Predicted effects of mutations in a nanobody against a DUF2188 domain-containing protein

The target is a DUF2188 domain-containing protein from Actinomycetes. Its site poses a mixed chemical problem. A helical stretch offers polar and acidic side chains, among them Ser46, Asp47, Glu49 and Thr50, while Phe56, Tyr77, Met79 and Leu81 form a greasy area nearby, with Glu83 at its edge. A binder has to serve both surfaces at once. All structures and binding effects described here are computed; none has been measured.

Target sequence: MPGRPDPAGTSEGPAGGAAADAPWTWRYETADGHVTGHSETFDSQSDAETWLGTEFEDLLEHGVDKVTLLEGERVAYGMSLHES

The binder is a nanobody, numbered sequentially along the chain. In the starting design, Phe33 in CDR1 and Tyr52 in CDR2 lie against the target's Glu49, and Tyr52 also hydrogen-bonds to that residue's backbone. Ile55, Arg57 and Phe59 in CDR2 cover Phe56, with Arg57 also reaching Leu81, His82 and Glu83. In CDR3, Met107 touches Thr50 and His109 touches Ser46.

Starting sequence: QVQLQESGGGLVQPGGSLRLSCAASGRTSNIIFDSWFRQAPGKEREFVAVAYVSIGRVFYADSVQGRFTVSRDDAKNTVYLQMNSLKPEDTAVYYCAIGLEDYYGDMFHYWGQGTQVTVSS

Predicted complex (target, then binder):
């Protein structure tokens, strides 16, 4: 997909990969940066982002303060689950 | 089948404000989220914000937290990015995107063409 920007990262300049692309996951973190777990895997960035919208309250209840979106090991972005 | 039209970019002095708009048209009944990201020349694209429609929650990148605010006008199917206390580091092309789910539950991503924001004295 030439010329179209990707929202999450730089590795997606070409169209999305084959069915065996690196999985998308959320990494769970405390406010001090301690890693406490990972989500299930997702086939696409959109699936991971949609999933977070349904699950973030439960993550907060279980002590997750921040999440980082990963494609395999590549960091796409991170965000706090707390309101400012 | 969905078109996004961004507007509101321009030249502004440091400390100033701009409001970007992203109007969606076409088949938009199942939008799950709207997002903003930006890309400066020679740099990787950077997440700015994501707003989840049904729950009304917005998440922000740390670099813009407290300065940028997302709001919505559901009647116009438009999302806004209010950018206050702008800094030269905010200079970039700003893109909006939407994630939507079709009748069969498949997710689709649609992107705008971008609007330039330049913060310079």
């Amino acid at each position: 997909m030439p010329g179209r920007p990707d929202p999450a990262g730089t590795s997606e300049g070409p169209a999305g990969g084959a069915a065996a692309d690196a999985p998308w996951t959320w990494r769970y973190e405390t406010a001090d940066g301690h890693v406490t777990g990972h989500s299930e895997t997702f086939d696409s960035q959109s699936d991971a982002e949609t999933w977070l919208g349904t699950e973030f309250e439960d993550l907060l209840e279980h002590g997750v303060d921040k999440v980082t979106l990963l494609e395999g090991e590549r960091v796409a972005y991170g965000m706090s689950l707390h309101e400012s | 089948q969905v078109q996004l039209q961004e507007s509101g970019g321009g030249l502004v002095q440091p400390g100033g404000s701009l409001r970007l708009s992203c109007a969606a048209s076409g088949r938009t009944s199942n939008i799950i989220f709207d997002s903003w990201f930006r890309q400066a020349p020679g740099k990787e694209r950077e997440f700015v914000a994501v707003a989840y429609v049904s729950i009304g929650r917005v998440f922000y990148a740390d670099s813009v937290q407290g300065r940028f605010t997302v709001s919505r006008d559901d009647a116009k199917n438009t999302v806004y990015l209010q950018m206050n206390s702008l800094k030269p580091e905010d200079t970039a092309v700003y893109y909006c995107a939407i994630g939507l789910e079709d009748y069969y539950g498949d997710m689709f991503h649609y992107w705008g063409q971008g609007t330039q924001v330049t913060v310079s004295s």

The first mutant carries tyrosine in place of Phe33 and arginine in place of Met107. Predicted binding is greatly improved, and it becomes the running best. Tyr33 keeps the contact with Glu49 and adds a hydrogen bond to it; Arg107 keeps Thr50 and gains a salt bridge with Asp47. Both additions plausibly suit an acidic surface, but the two mutations are not separated.

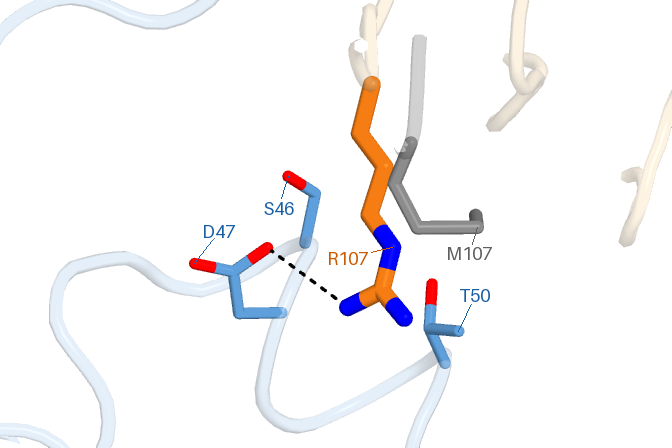
Arginine (orange) in place of Met107 (gray), near the target's Ser46, Asp47 and Thr50 (blue). Here and below, any dashes link polar atoms that lie close in one sampled model; a bond that most other predictions lack is treated as absent in the text.

The second mutant has serine in place of Arg57 and histidine in place of Phe108. It ranks far worse, so the running best stands. Arg57 lies against Phe56 and Glu83 and hydrogen-bonds to the backbone of Leu81 and His82. Serine is probably too short and uncharged to replace this, though the model settles on no reliable placement for the mutant. Phe108 has no lasting contact to lose.

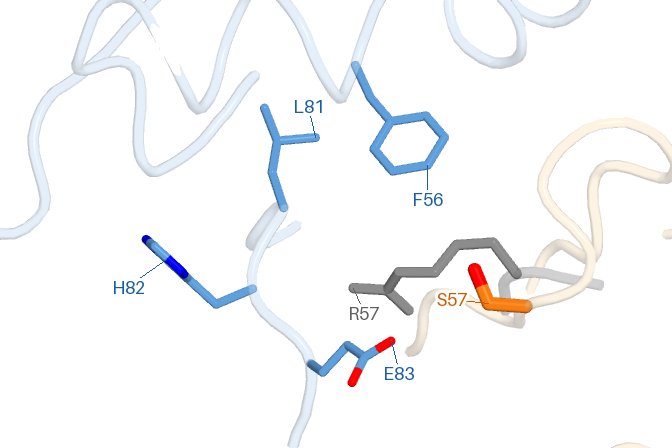
Serine in place of Arg57, laid onto the earlier design's pose, near the target's Phe56, Leu81, His82 and Glu83.

The third mutant combines alanine in place of Tyr33 with asparagine in place of Tyr110. The calculation strongly disfavors it, and it is not kept. Alanine loses both the hydrogen bond and the contact with Glu49, probably because it lacks the ring and hydroxyl. Position 110 has no lasting target contact before or after.

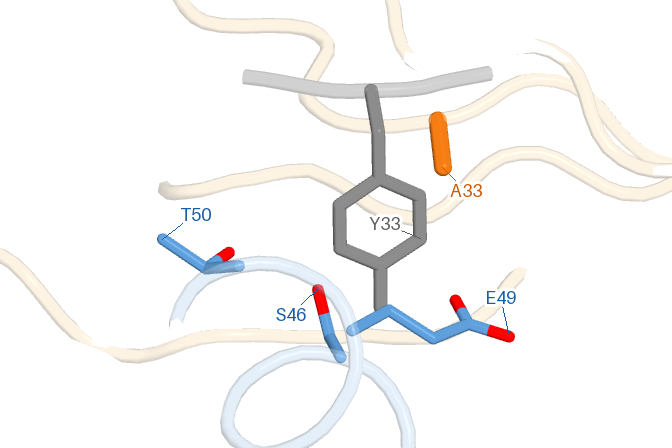
Alanine in place of Tyr33, near the target's Ser46, Glu49 and Thr50.

The fourth mutant places glutamate at two CDR3 positions, in place of Arg107 and of His109. The predicted effect is negative, and the running best is unchanged. Glu107 still reaches Thr50 but now sits near Asp47, where arginine had a salt bridge; Glu109 still touches Ser46 but lies near Glu49. Repulsion between like charges is the likely reason, with no way to divide it between the two.

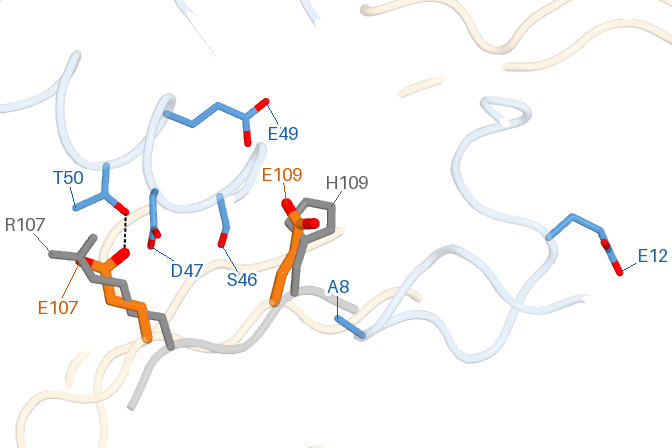
Glutamate in place of Arg107 and of His109, near the target's Ser46, Asp47, Glu49 and Thr50.

The fifth mutant has valine in place of Tyr33 and lysine in place of Tyr52. It is predicted to be highly deleterious and is dropped. The two tyrosines both contact Glu49, and Tyr52 also covers Gly53. The mutant has no dependable modelled placement, so its new contacts cannot be read; the loss of two aromatic rings may explain the result.

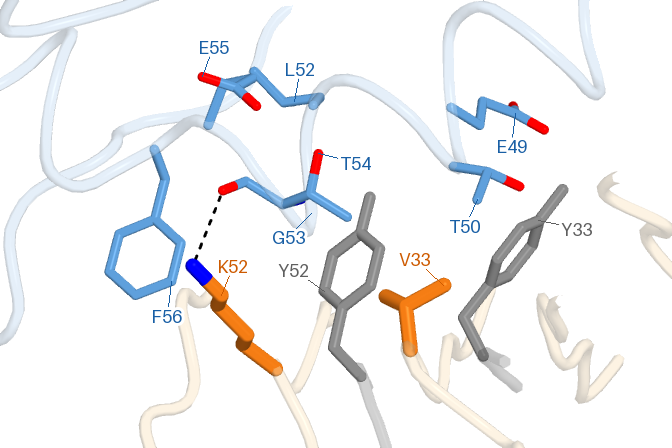
Lysine in place of Tyr52 and valine in place of Tyr33, near the target's Glu49, Gly53 and Phe56.

The sixth mutant has asparagine in place of Tyr33 and glycine in place of Tyr110. Predicted binding is sharply reduced, and the running best remains. Asn33 does hydrogen-bond, to the backbone of Glu49 and to Thr50, but no longer lies against Glu49. The pose also shifts, costing Tyr52 its hydrogen bond and Phe59 its contact with Phe56. Polarity alone seems not to replace the larger aromatic side chain.

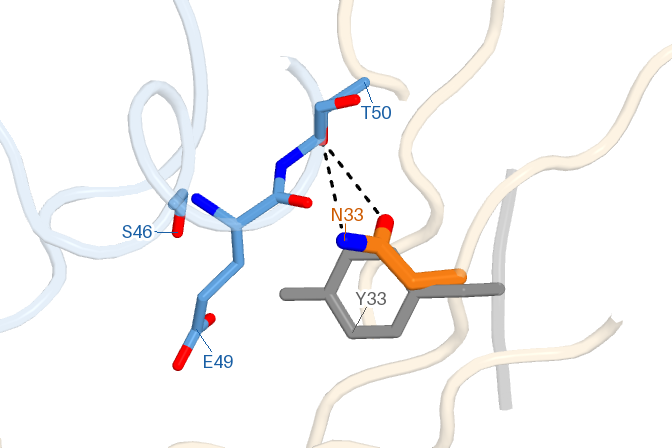
Asparagine in place of Tyr33, near the target's Ser46, Glu49 and Thr50.

The seventh mutant has histidine in place of Tyr33 and phenylalanine in place of Asp106. It ranks far worse and is not carried forward. His33 still lies against Glu49 but without the hydrogen bond, a loss that may contribute. Position 106 makes no lasting contact in either version, so the contacts do not fully explain so large a drop.

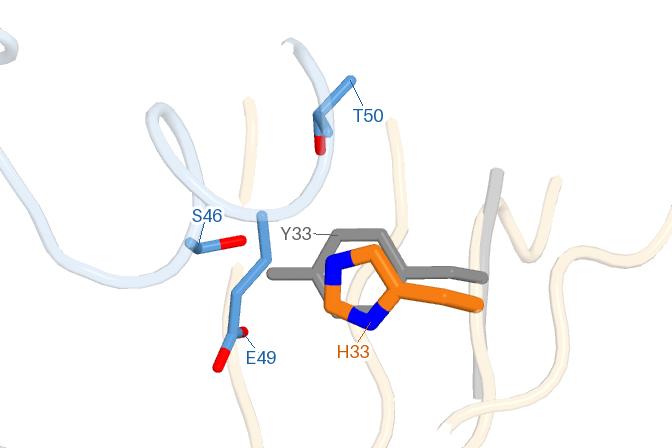
Histidine in place of Tyr33, near the target's Ser46, Glu49 and Thr50.

The eighth mutant has valine in place of Ile32 and lysine in place of Arg57. The calculation disfavors it by a wide margin, leaving the running best as it was. Val32 keeps the contact with Thr50. Lys57 keeps Phe56 but loses Glu83 and the hydrogen bonds to the backbone of Leu81 and His82, which suggests that positive charge alone does not replace arginine here.

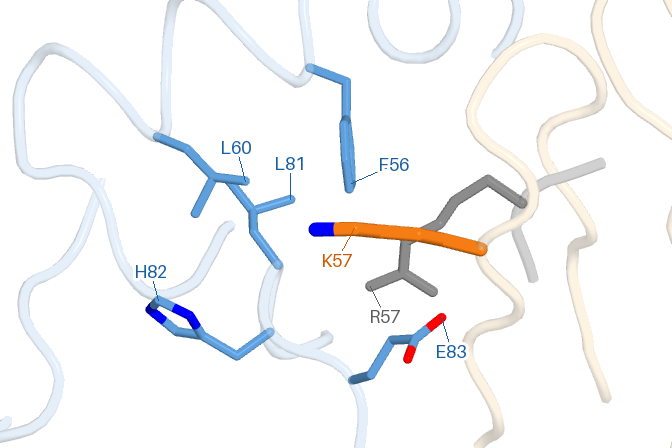
Lysine in place of Arg57, near the target's Phe56, Leu81, His82 and Glu83.

The ninth mutant has threonine in place of Phe108 and aspartate in place of His109. Predicted binding falls heavily, and the mutant is set aside. Asp109 gains a hydrogen bond to Ser46, and the binder's Asp62 forms a salt bridge with the target's Lys66, yet neither offsets the loss. Asp109 also sits near Glu49, and that like charge is a probable cost.

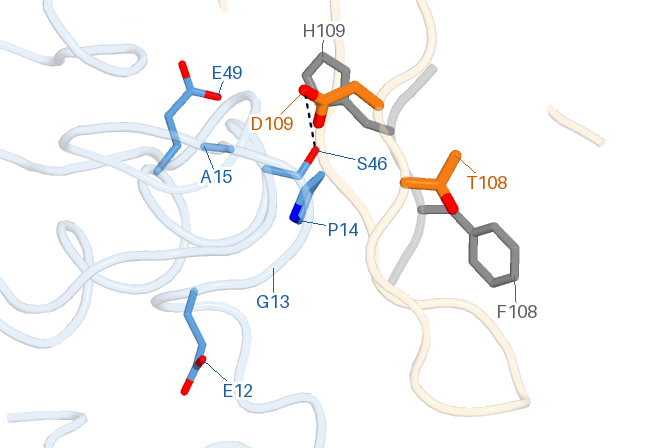
Aspartate in place of His109 and threonine in place of Phe108, near the target's Ser46 and Glu49.

The tenth mutant has proline in place of Ile55 and arginine in place of His109. It is predicted to be beneficial and becomes the running best. Pro55 keeps the contact with Phe56. Arg109 keeps Ser46, adds contact and a hydrogen bond with Gln45, and forms a salt bridge with Glu49. The opposite charge is a likely help, although proline's share is unknown.

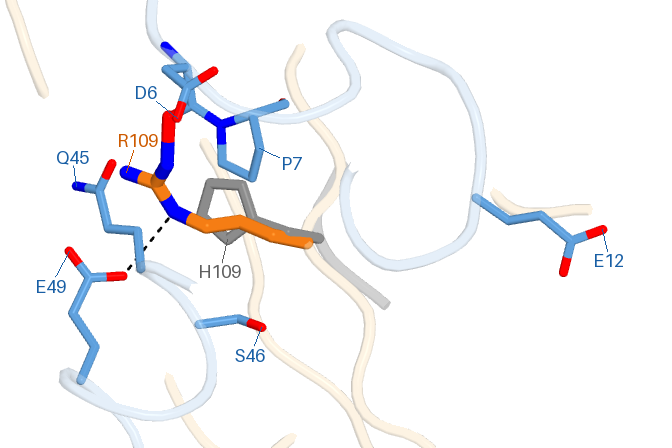
Arginine in place of His109, near the target's Gln45, Ser46 and Glu49.

The eleventh mutant carries aspartate in place of Ser29, glycine in place of Ser54 and arginine in place of Asp106. Predicted binding is essentially unchanged, and the running best is retained. Only Ser54 had any target contact, a slight one with Gly53, and glycine gives it up. With so little contact at stake, a neutral result is unsurprising.

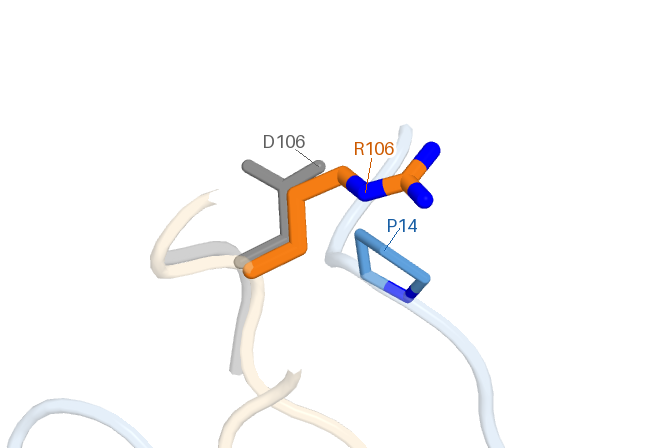
Arginine in place of Asp106, near the target's Pro14.

The twelfth mutant has asparagine in place of Asp34, leucine in place of Gly99 and threonine in place of Phe108. It ranks better and becomes the running best. Leu99 now touches Ser46, while positions 34 and 108 have no lasting contact. As the pose shifts, Arg107 adds contact with Ser46 and a hydrogen bond to Thr50, and Asp62 pairs with Lys66; Arg109 loses Gln45. The gain cannot be assigned to one mutation.

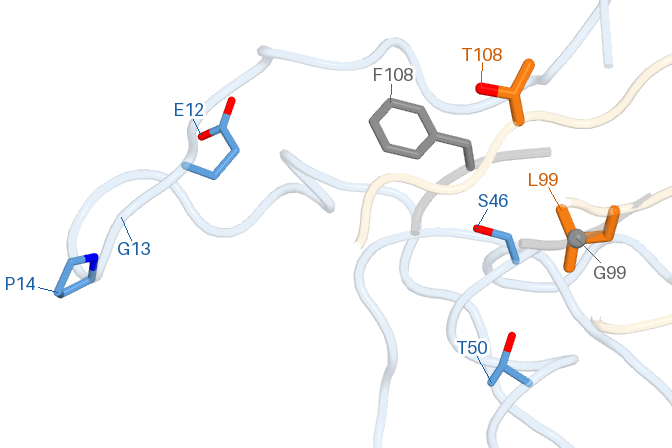
Threonine in place of Phe108 and leucine in place of Gly99, near the target's Ser46 and Thr50.

The thirteenth mutant has arginine in place of Tyr33, lysine in place of Tyr52 and leucine in place of Pro55. The predicted effect is strongly negative, and the running best holds. The replaced residues contact Glu49, Gly53 and Phe56. Even with two positive charges introduced near Glu49, the model finds no trustworthy placement; charge apparently does not make up for the lost aromatic rings.

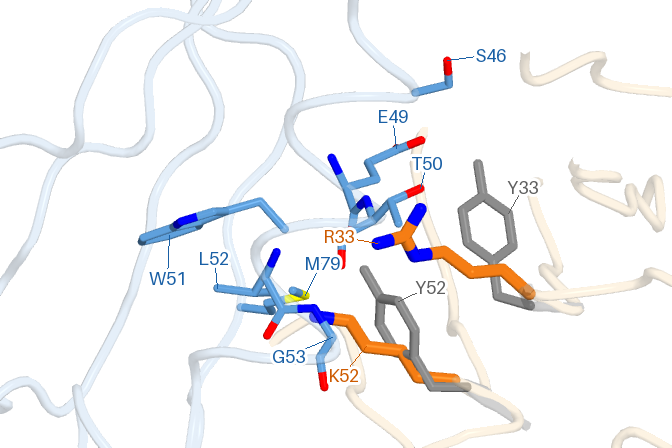
Lysine in place of Tyr52 and arginine in place of Tyr33, laid onto the earlier design's pose, near the target's Glu49 and Gly53.

The fourteenth mutant has arginine in place of Tyr52 and glutamine in place of Phe59. It is predicted to be severely deleterious and is not adopted. Phe59 lies against Phe56, Met79 and Leu81, a greasy setting that polar glutamine probably suits poorly. Tyr52 is replaced as well, and the mutant's placement is unreliable, so the blame cannot be divided.

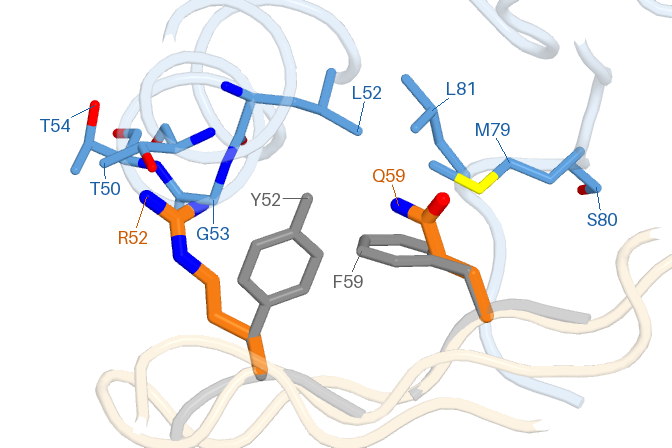
Glutamine in place of Phe59 and arginine in place of Tyr52, laid onto the earlier design's pose, near the target's Gly53, Met79 and Leu81.

The fifteenth mutant has asparagine in place of Tyr52 and histidine in place of Arg107. Predicted binding is again much reduced, and the running best stays. Arg107 holds Asp47 by a salt bridge and also engages Ser46 and Thr50; histidine is shorter and less reliably charged. Asparagine lacks tyrosine's ring. Either change could matter, and no dependable pose shows which.

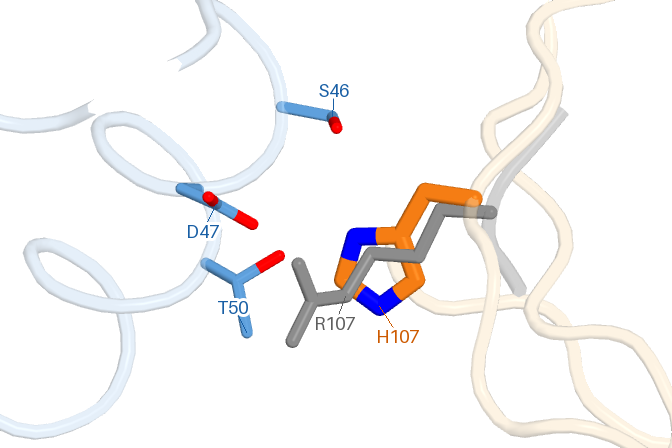
Histidine in place of Arg107, laid onto the earlier design's pose, near the target's Ser46, Asp47 and Thr50.

The sixteenth mutant has methionine in place of Ser54, leucine in place of Phe59 and isoleucine in place of Leu99. It ranks far worse, and the running best is kept. Met54 and Ile99 preserve the earlier contacts with Gly53 and Ser46. Leu59 still covers Met79 and Leu81 but loses Phe56, perhaps for want of an aromatic ring; Arg107 also loses its hydrogen bond to Thr50.

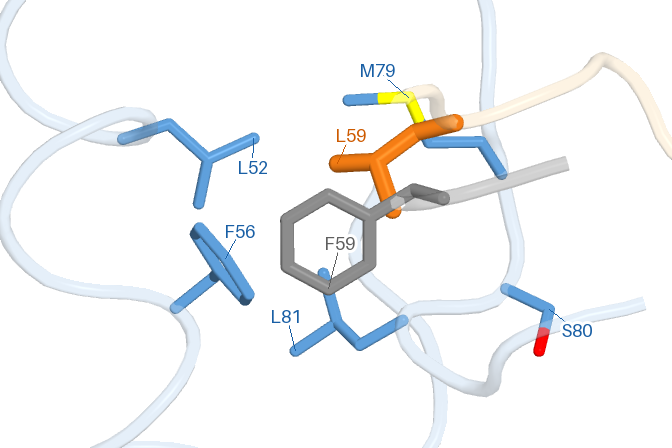
Leucine in place of Phe59, near the target's Phe56, Met79 and Leu81.

The overall best is therefore the twelfth mutant, which is predicted to bind far better than the starting design. It differs by Tyr33, Asn34, Pro55, Leu99, Arg107, Thr108 and Arg109.

Final sequence: QVQLQESGGGLVQPGGSLRLSCAASGRTSNIIYNSWFRQAPGKEREFVAVAYVSPGRVFYADSVQGRFTVSRDDAKNTVYLQMNSLKPEDTAVYYCAILLEDYYGDRTRYWGQGTQVTVSS

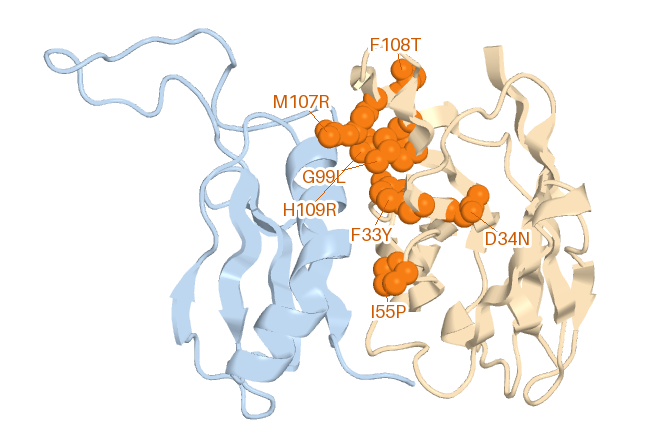
The whole final complex, target pale blue and binder pale orange, with the side chains that differ from the start as orange spheres.

For this target, the predictions favor a binder that meets the acidic helix with aromatic and positively charged side chains, each in its own place. Position 33 favors tyrosine, which both lies against Glu49 and hydrogen-bonds to it: alanine, valine, asparagine, histidine and arginine all appear in much poorer mutants, though never alone. Tyrosine is likewise favored at position 52, where lysine, arginine and asparagine fare badly in combination with other changes. Positions 107 and 109 favor arginine, facing Asp47 and Glu49; acidic residues there are best avoided. Position 57 also favors arginine, since neither serine nor lysine keeps its full reach to Leu81, His82 and Glu83. Position 59 calls for phenylalanine against Phe56, Met79 and Leu81, rather than glutamine or leucine. Proline at 55 and leucine at 99 are compatible with the best design, but their separate value is untested. Positions 29, 54 and 106 look tolerant of the one neutral combination tried, and offer little contact to build on. Because nearly every mutant combines changes, these preferences are best treated as predictions to be tested one mutation at a time.